# Designing a minibinder for the 2'-5' RNA ligase of Shirahamavirus PTm1

This site on the 2'-5' RNA ligase of Shirahamavirus PTm1 poses a mixed chemical problem. Its strands present aromatic rings among threonines and histidines, while lysines and arginines crowd the surroundings. A binder has to cover the nonpolar surface without stranding polar groups away from water.

Target sequence: MKKVTYYFATQLKDVDNKFQEAQVSIPSTSLHFDDIDTHARGLETERHVTLYFSVTENDHISLVNLEAGLRHVVPQVDLDTEVEITDVFVFKTDKYEAIVAKTNNESLNEVNAKLVSHMMLYGIEPMRKEFKQHVTLGYVKVGESDKLIPQLKDKLVGTKFIVDVFKTARTDKAETYKTKVETELKFV

Starting binder, a helical design of 67 residues: SSSFDDMIDAFLDALDANPDLADFLRENSDAETADDLKERWREFMRENGREASEAAEEAISQYFPLT

Modelled complex:
Amino acid sequence: MKKVTYYFATQLKDVDNKFQEAQVSIPSTSLHFDDIDTHARGLETERHVTLYFSVTENDHISLVNLEAGLRHVVPQVDLDTEVEITDVFVFKTDKYEAIVAKTNNESLNEVNAKLVSHMMLYGIEPMRKEFKQHVTLGYVKVGESDKLIPQLKDKLVGTKFIVDVFKTARTDKAETYKTKVETELKFV
Amino acid sequence: SSSFDDMIDAFLDALDANPDLADFLRENSDAETADDLKERWREFMRENGREASEAAEEAISQYFPLT
Repeated sequence: MKKVTYYFATQLKDVDNKFQEAQVSIPSTSLHFDDIDTHARGLETERHVTLYFSVTENDHISLVNLEAGLRHVVPQVDLDTEVEITDVFVFKTDKYEAIVAKTNNESLNEVNAKLVSHMMLYGIEPMRKEFKQHVTLGYVKVGESDKLIPQLKDKLVGTKFIVDVFKTARTDKAETYKTKVETELKFV
Repeated sequence: SSSFDDMIDAFLDALDANPDLADFLRENSDAETADDLKERWREFMRENGREASEAAEEAISQYFPLT
């Protein structure tokens, strides 16, 4: 049975942020890339905090409905757009290591909770029960993250970035091709 | 395309090939590491007389950065 993803995120959009400076400090020789003629992996170029992610067979939710969800949920939250990085962490796998910045902005916890409730109106549950805020810097080769973490912590822990742009998307995958539709909204 | 988008594509492919995997991930969301989740998946598959595929285990690793 074919599945669809629905997700919501907030974007890191500024060109002068310490996050991007930390990303570029990772040696290019440490970066992991997929083997085929793609440059998937490496540094994460769309810096974001995932606020909601679901996978479901319920493919009835249009991008218009997802956008309406953002327009309904975000104004209900007293949004704190300054997000502090509290740690640098690693998701280790047998093929790569994802280096992530950890955050715990309370207003984003509230946005997540309201998005979960909103999507439950469609009978859709999030893929993960616990909301763990993180921003991926990039992906390094197995064994490369441990030597990088101390300097990345020194650069990032205690720094802040601004989030005021929200994105929602759905991704369908047919047998031979993918369809992704997305929209971004700025909340002032 | 971004690495996040590429991971979503691979994740959906793995879920299409492994119909129980999505429900399994939701039911095991208390796992803190990919290794723990992979071991639970291997046990689930053995209980159903099936072998865990490499693609399914890669999707399990992608679960953490995606969510």

All structures and outcomes here are computed rather than measured, with each effect judged by comparing predicted interfaces. Each round makes one or more swaps in the template, the best binder so far.

## Helix contacts with the target's strands and loops

Round 1 combines D5E, I8P, L12K and E58D. In helix 1, binder D5 pairs with target K180, I8 lies against target T5, Y7, F53 and T171, and L12 meets target K3, T5, T171 and K173. In helix 4, E58 touches target K95. Swap in all four and the binder is predicted to end up much weaker. No reliable pose emerges, though proline plausibly disrupts helix 1 and the added lysine may repel the target's own.

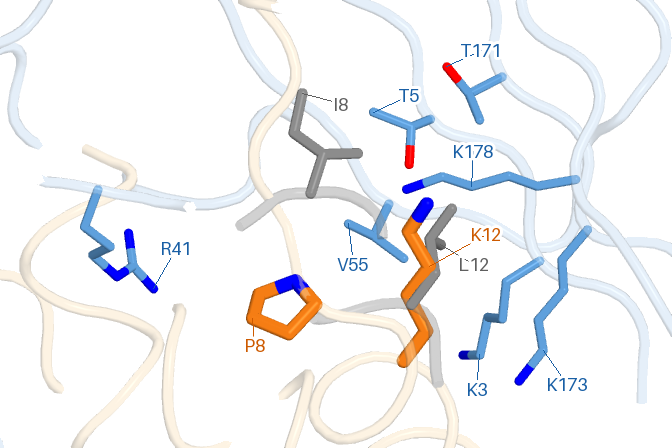
Binder swaps L12K and I8P near target K3, T5, T171 and K173, with old side chains gray, new ones orange and target residues blue. Each close-up shows one of several predicted models, with close polar atoms joined by dashes; the text follows the consensus of the predictions, so the two can differ.

Round 2 tries P19I, A22K and S61M. Binder P19, in a loop, grazes target K3; A22, in helix 2, grazes target K3 and M127; and S61, in helix 4, rests on target T93. The variant is modelled to bind far worse. It cannot be placed with confidence, so contacts offer no explanation.

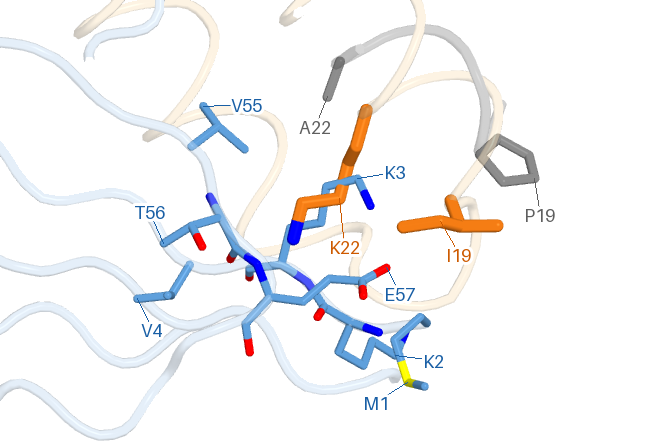
Binder swaps A22K and P19I, laid onto the template's pose near target M1, K2, K3 and V55.

Round 3 makes one swap in helix 1, F4Y. The phenylalanine sits against target Y7 and H48, and its backbone hydrogen-bonds to target E44. For this variant, predicted binding improves, and it becomes the template. Tyrosine keeps those contacts and adds a hydrogen bond to target T50. The likely benefit is a hydroxyl that satisfies a polar neighbor without sacrificing ring packing.

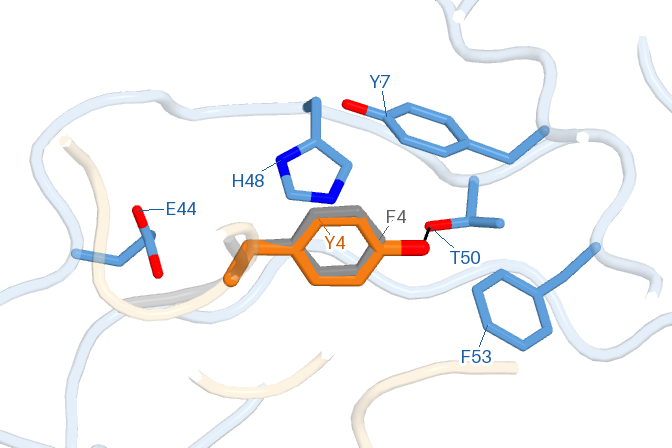
Binder swap F4Y among target Y7, E44, H48, T50 and F53.

## Helix 4 against target F91 and R128

Round 4 tests F64Q, replacing a ring that contacts target F91 and R128. The swap is predicted to render the binder less potent at binding than the template. Glutamine still reaches target F91 but loses target R128, and its polar amide is probably a poorer partner for an aromatic surface.

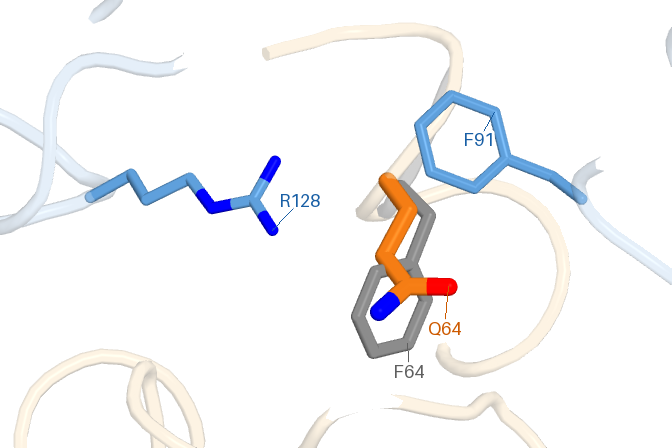
Binder swap F64Q beside target F91 and R128.

Round 5 brings D9N, Y63I and L66A. Binder D9, in helix 1, touches target K178; in helix 4, Y63 leans on target M127 and R128, and L66 on target F53. The variant's computed grip loosens sharply, leaving no trustworthy pose. Lost charge and smaller nonpolar side chains could both contribute.

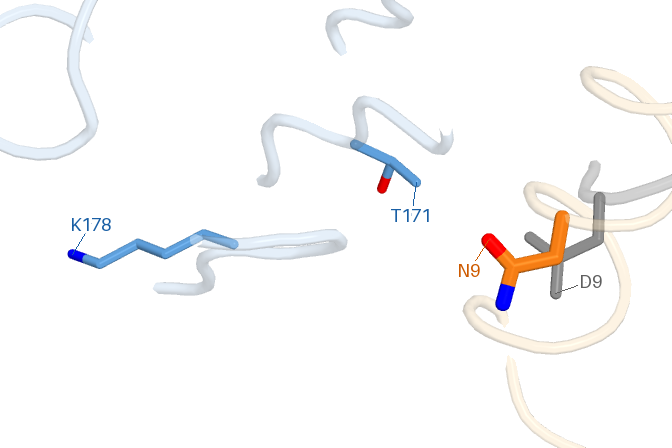
Binder swap D9N near target T171 and K178.

## Helix 1 across target T5 and F53

Round 6 isolates L12Q. The leucine nestles against target K3, V4, T5 and T171. With L12Q, the binder is expected to bind much less tightly. Glutamine hydrogen-bonds to the backbone of target K3 and touches target K173, but gives up target V4, T5 and T171. In this template, the new bond apparently does not repay the lost packing.

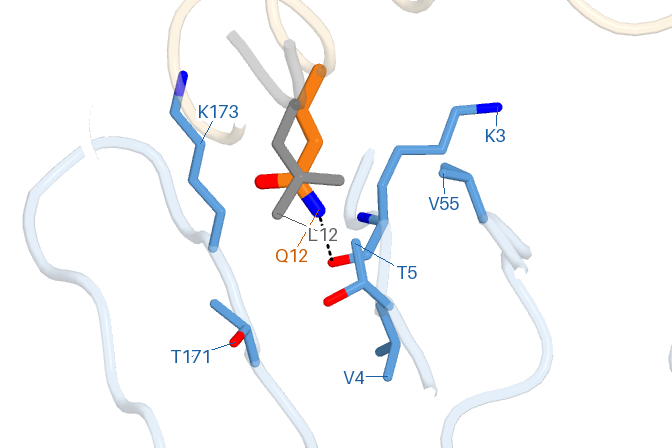
Binder swap L12Q with target K3, V4, T5, T171 and K173.

Round 7 combines D5E, I8M, F11M and Y63W. Binder D5 forms a salt bridge with target K180, I8 and F11 together cover target T5, Y7, F53, V55 and T171, and Y63 meets target M127 and R128. Swap these in and the prediction is a far weaker binder. The bridge disappears, binder M8 retains only target F53, and binder M11 has no lasting contact, although binder W63 adds target F53. Poorer seating of helix 1 is a plausible cause, but no swap can be singled out.

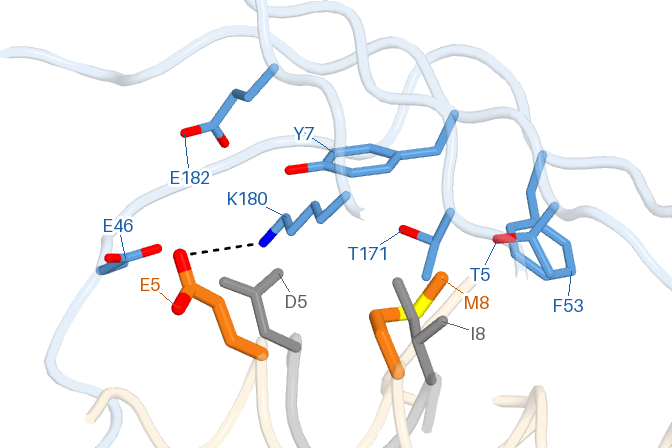
Binder swaps D5E and I8M with target T5, Y7, E46, F53 and K180.

## Contacts with the target loops around R41 and M127

Round 8 introduces S3N, F64I and P65M. Binder S3, in helix 1, bonds to the backbone of target R41 and touches target Y139. Binder F64 contacts target F91 and R128, while P65 contacts target F91 and bonds through its backbone to target H134. This variant is predicted to bind better, and all three swaps enter the template.

Binder N3 engages target R41 more extensively and hydrogen-bonds to target E44. Binder M65 keeps the proline's contacts and adds target Y96, while I64 holds only target F91. The gain may come from either end of the chain. Isoleucine loses target R128 just as glutamine does, suggesting that nonpolar character matters more at binder position 64 than that contact.

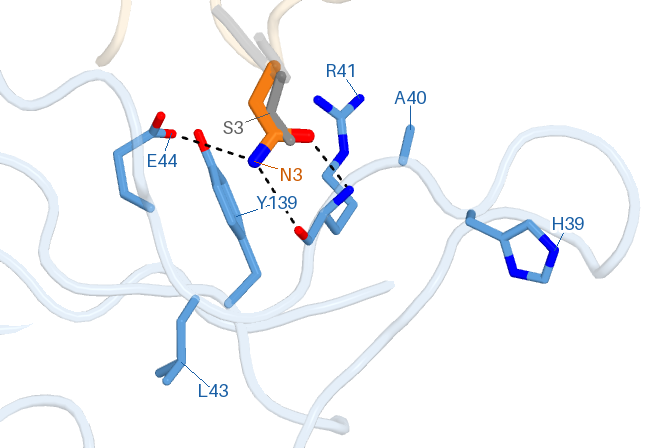
Binder swap S3N beside target R41, E44 and Y139.

Round 9 tries D13R, D16A, R26H and T67I. In helix 1, binder D13 pairs with target K173 and D16 brushes target M1 and K3. Binder R26, in helix 2, bonds to the target V55 backbone and touches target M127; terminal T67 touches target F53 and bonds to target R128. For this variant, computed binding deteriorates greatly. The salt bridge and both hydrogen bonds vanish, and binder H26 bonds to target E125 instead. Those losses, plus an arginine beside a target lysine, probably outweigh the new bond.

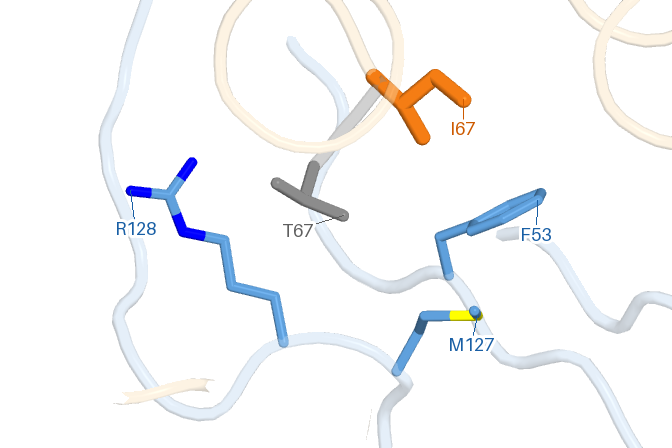
Binder swap T67I near target F53, M127 and R128.

Round 10 makes D13P, Q62N and Y63I. Binder D13 bridges to target K173, Q62 in helix 4 skims target Y96, and Y63 lies on target M127 and R128. The set is expected to leave the binder less potent at binding. Binder N62 gains a hydrogen bond to target R41, I63 trades target R128 for target F53, and P13 touches target K173 without a charge pair. That missing charge, or proline strain in helix 1, may contribute.

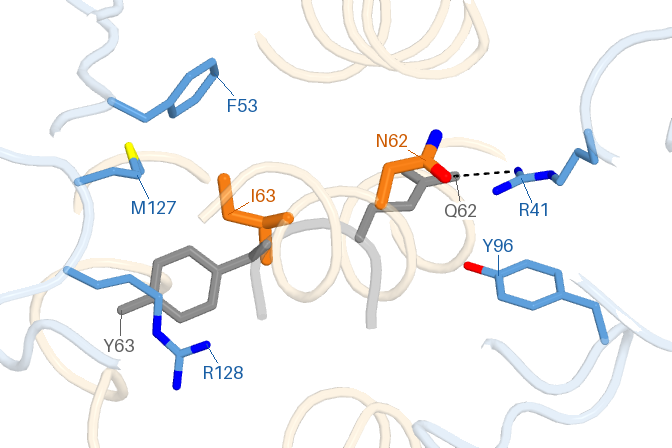
Binder swaps Y63I and Q62N with target R41, F53, Y96, M127 and R128.

## The target's lysine rim, from K180 to K3

Round 11 combines D5E, R26P and A31I. Binder D5 pairs with target K180, R26 engages target V55 and M127, and loop residue A31 just reaches target R128. The variant's predicted grip slackens severely. No dependable pose is available, but proline cannot make arginine's side-chain bonds and may distort helix 2.

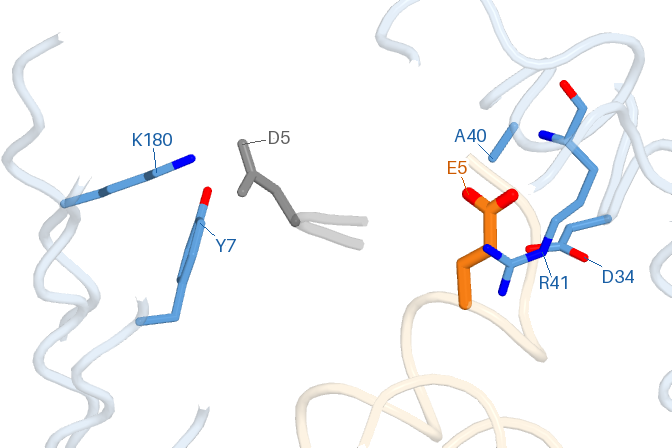
Binder swap D5E, laid onto the template's pose near target Y7, R41 and K180.

Round 12 tests N3Q, D5Q and E58M. Binder N3 bonds to target R41 and E44, D5 pairs with target K180, and E58 bonds to target Y96. With these swaps, the binder is expected to bind far less tightly. Binder Q3 bonds to the backbone of target H39 and R41, Q5 bonds to target T171, and M58 touches target T38. The new contacts seem a poor exchange for the salt bridge and earlier bonds.

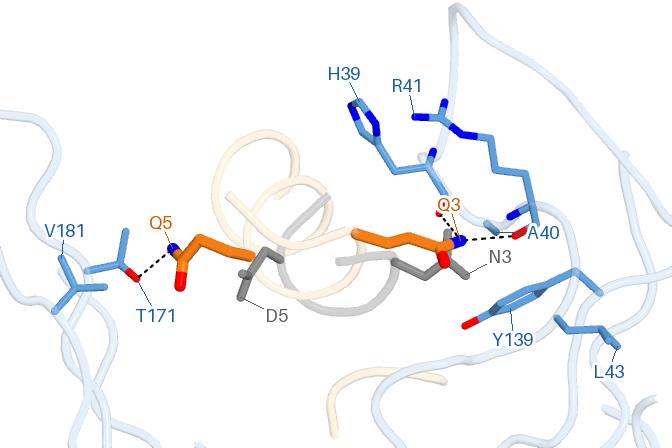
Binder swaps N3Q and D5Q with target H39, R41, Y139 and T171.

Round 13 brings L12Q, L15V, E58D and M65P. Binder L12 now contacts target K3, T5, V55 and K173, and L15, a turn along helix 1, shares target K3 and V55. Binder E58 and M65 both reach target Y96. Swap in this set and the modelled binder ends up weaker. Binder Q12 hydrogen-bonds to target K3, T5 and T171, V15 keeps the leucine's partners, and D58 pairs with target K95. Neither D58 nor P65 of the binder reaches target Y96, which may offset those gains.

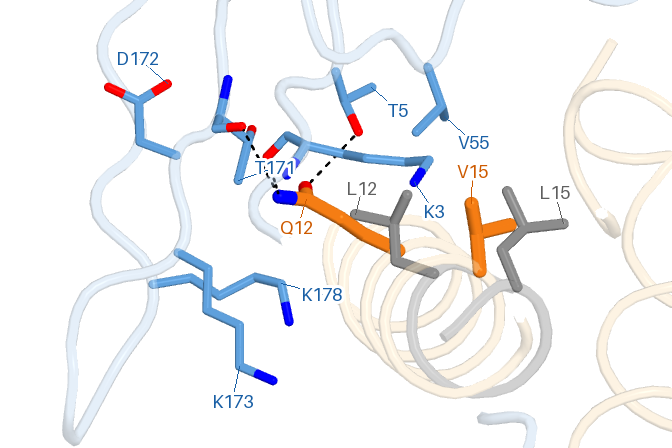
Binder swaps L12Q and L15V near target K3, T5, V55 and T171.

Round 14 combines L12Q, D16E, L25I and S61D. Binder L12 again lies against target K3, T5, V55 and K173, and D16 brushes target M1 and K3. Binder L25, in helix 2, meets target M127, and S61 meets target T93. The variant is computed to bind better and becomes the template.

Binder Q12 and E16 both lie against target K3 and bond to its backbone, and Q12 also bonds to target T5. Binder I25 and D61 keep their predecessors' partners. The longer glutamate may complete a polar network that glutamine cannot support alone, although no variant isolates that pairing.

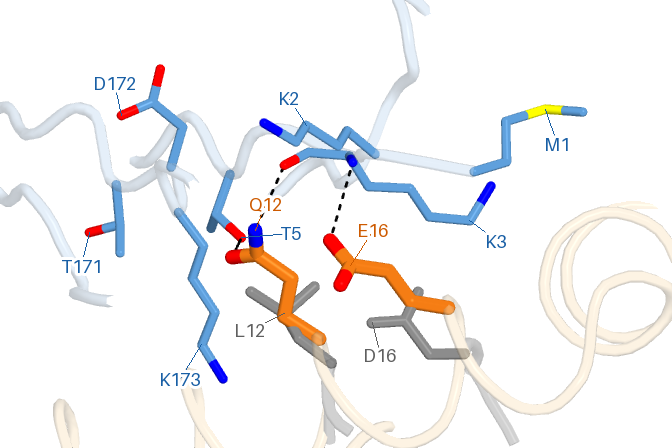
Binder swaps L12Q and D16E near target M1, K3, T5 and K173.

Round 15 tries D5E, D9N, A22V and S29R. Binder D5 and D9 form salt bridges with target K180 and K178, respectively. Binder A22 grazes target K3 and M127, and loop residue S29 grazes target K129. For this variant, predicted binding deteriorates steeply. Binder R29 pairs with target E125 and V22 settles against target K3, but both original bridges are lost, which probably costs more.

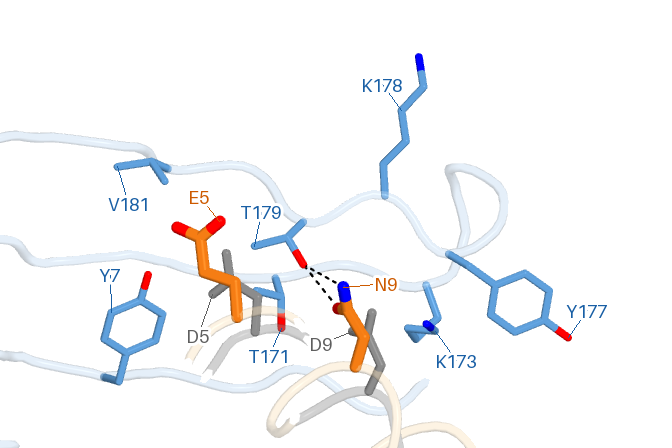
Binder swaps D5E and D9N with target Y7, K173, Y177 and K178.

## The interface as a whole

The best design comes from round 14 and is predicted to bind far better than the start, with a confidently modelled interface. It carries S3N, F4Y, L12Q, D16E, L25I, S61D, F64I and P65M.

Final sequence: SSNYDDMIDAFQDALEANPDLADFIRENSDAETADDLKERWREFMRENGREASEAAEEAIDQYIMLT

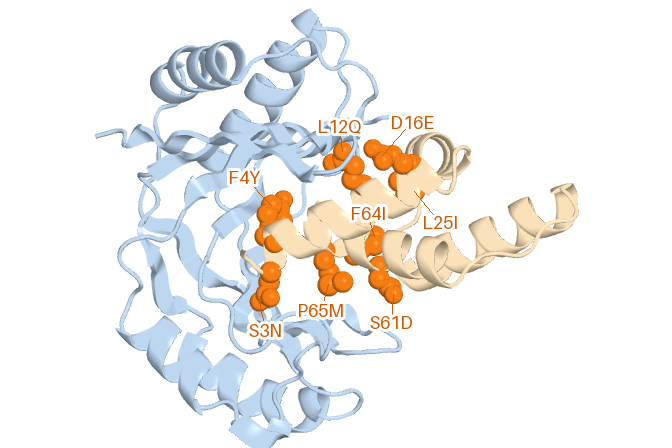
The final complex, with the target pale blue, the binder pale orange and side chains that differ from the start as orange spheres.

The predictions favor a helix 1 whose nonpolar I8, F11 and L15 cover the surface around target Y7, F53 and V55. Tyrosine at binder position 4, bonding to target T50, is the only gain shown in isolation. Aspartates at binder positions 5, 9 and 13 match target K180, K178 and K173. Every variant altering them fares worse, even with glutamate at position 5, though always alongside other swaps.

Elsewhere, the models favor binder N3 against target R41, nonpolar binder residues at 64 and 65 against target F91, and binder R26, Y63 and T67 along the loop bearing target M127 and R128. Binder Q12 is favored only in the company of E16, I25 and D61. The predictions argue against installing that glutamine alone, placing glutamine at position 64, adding prolines to helices 1 and 2, or facing the target's lysines with positive charge.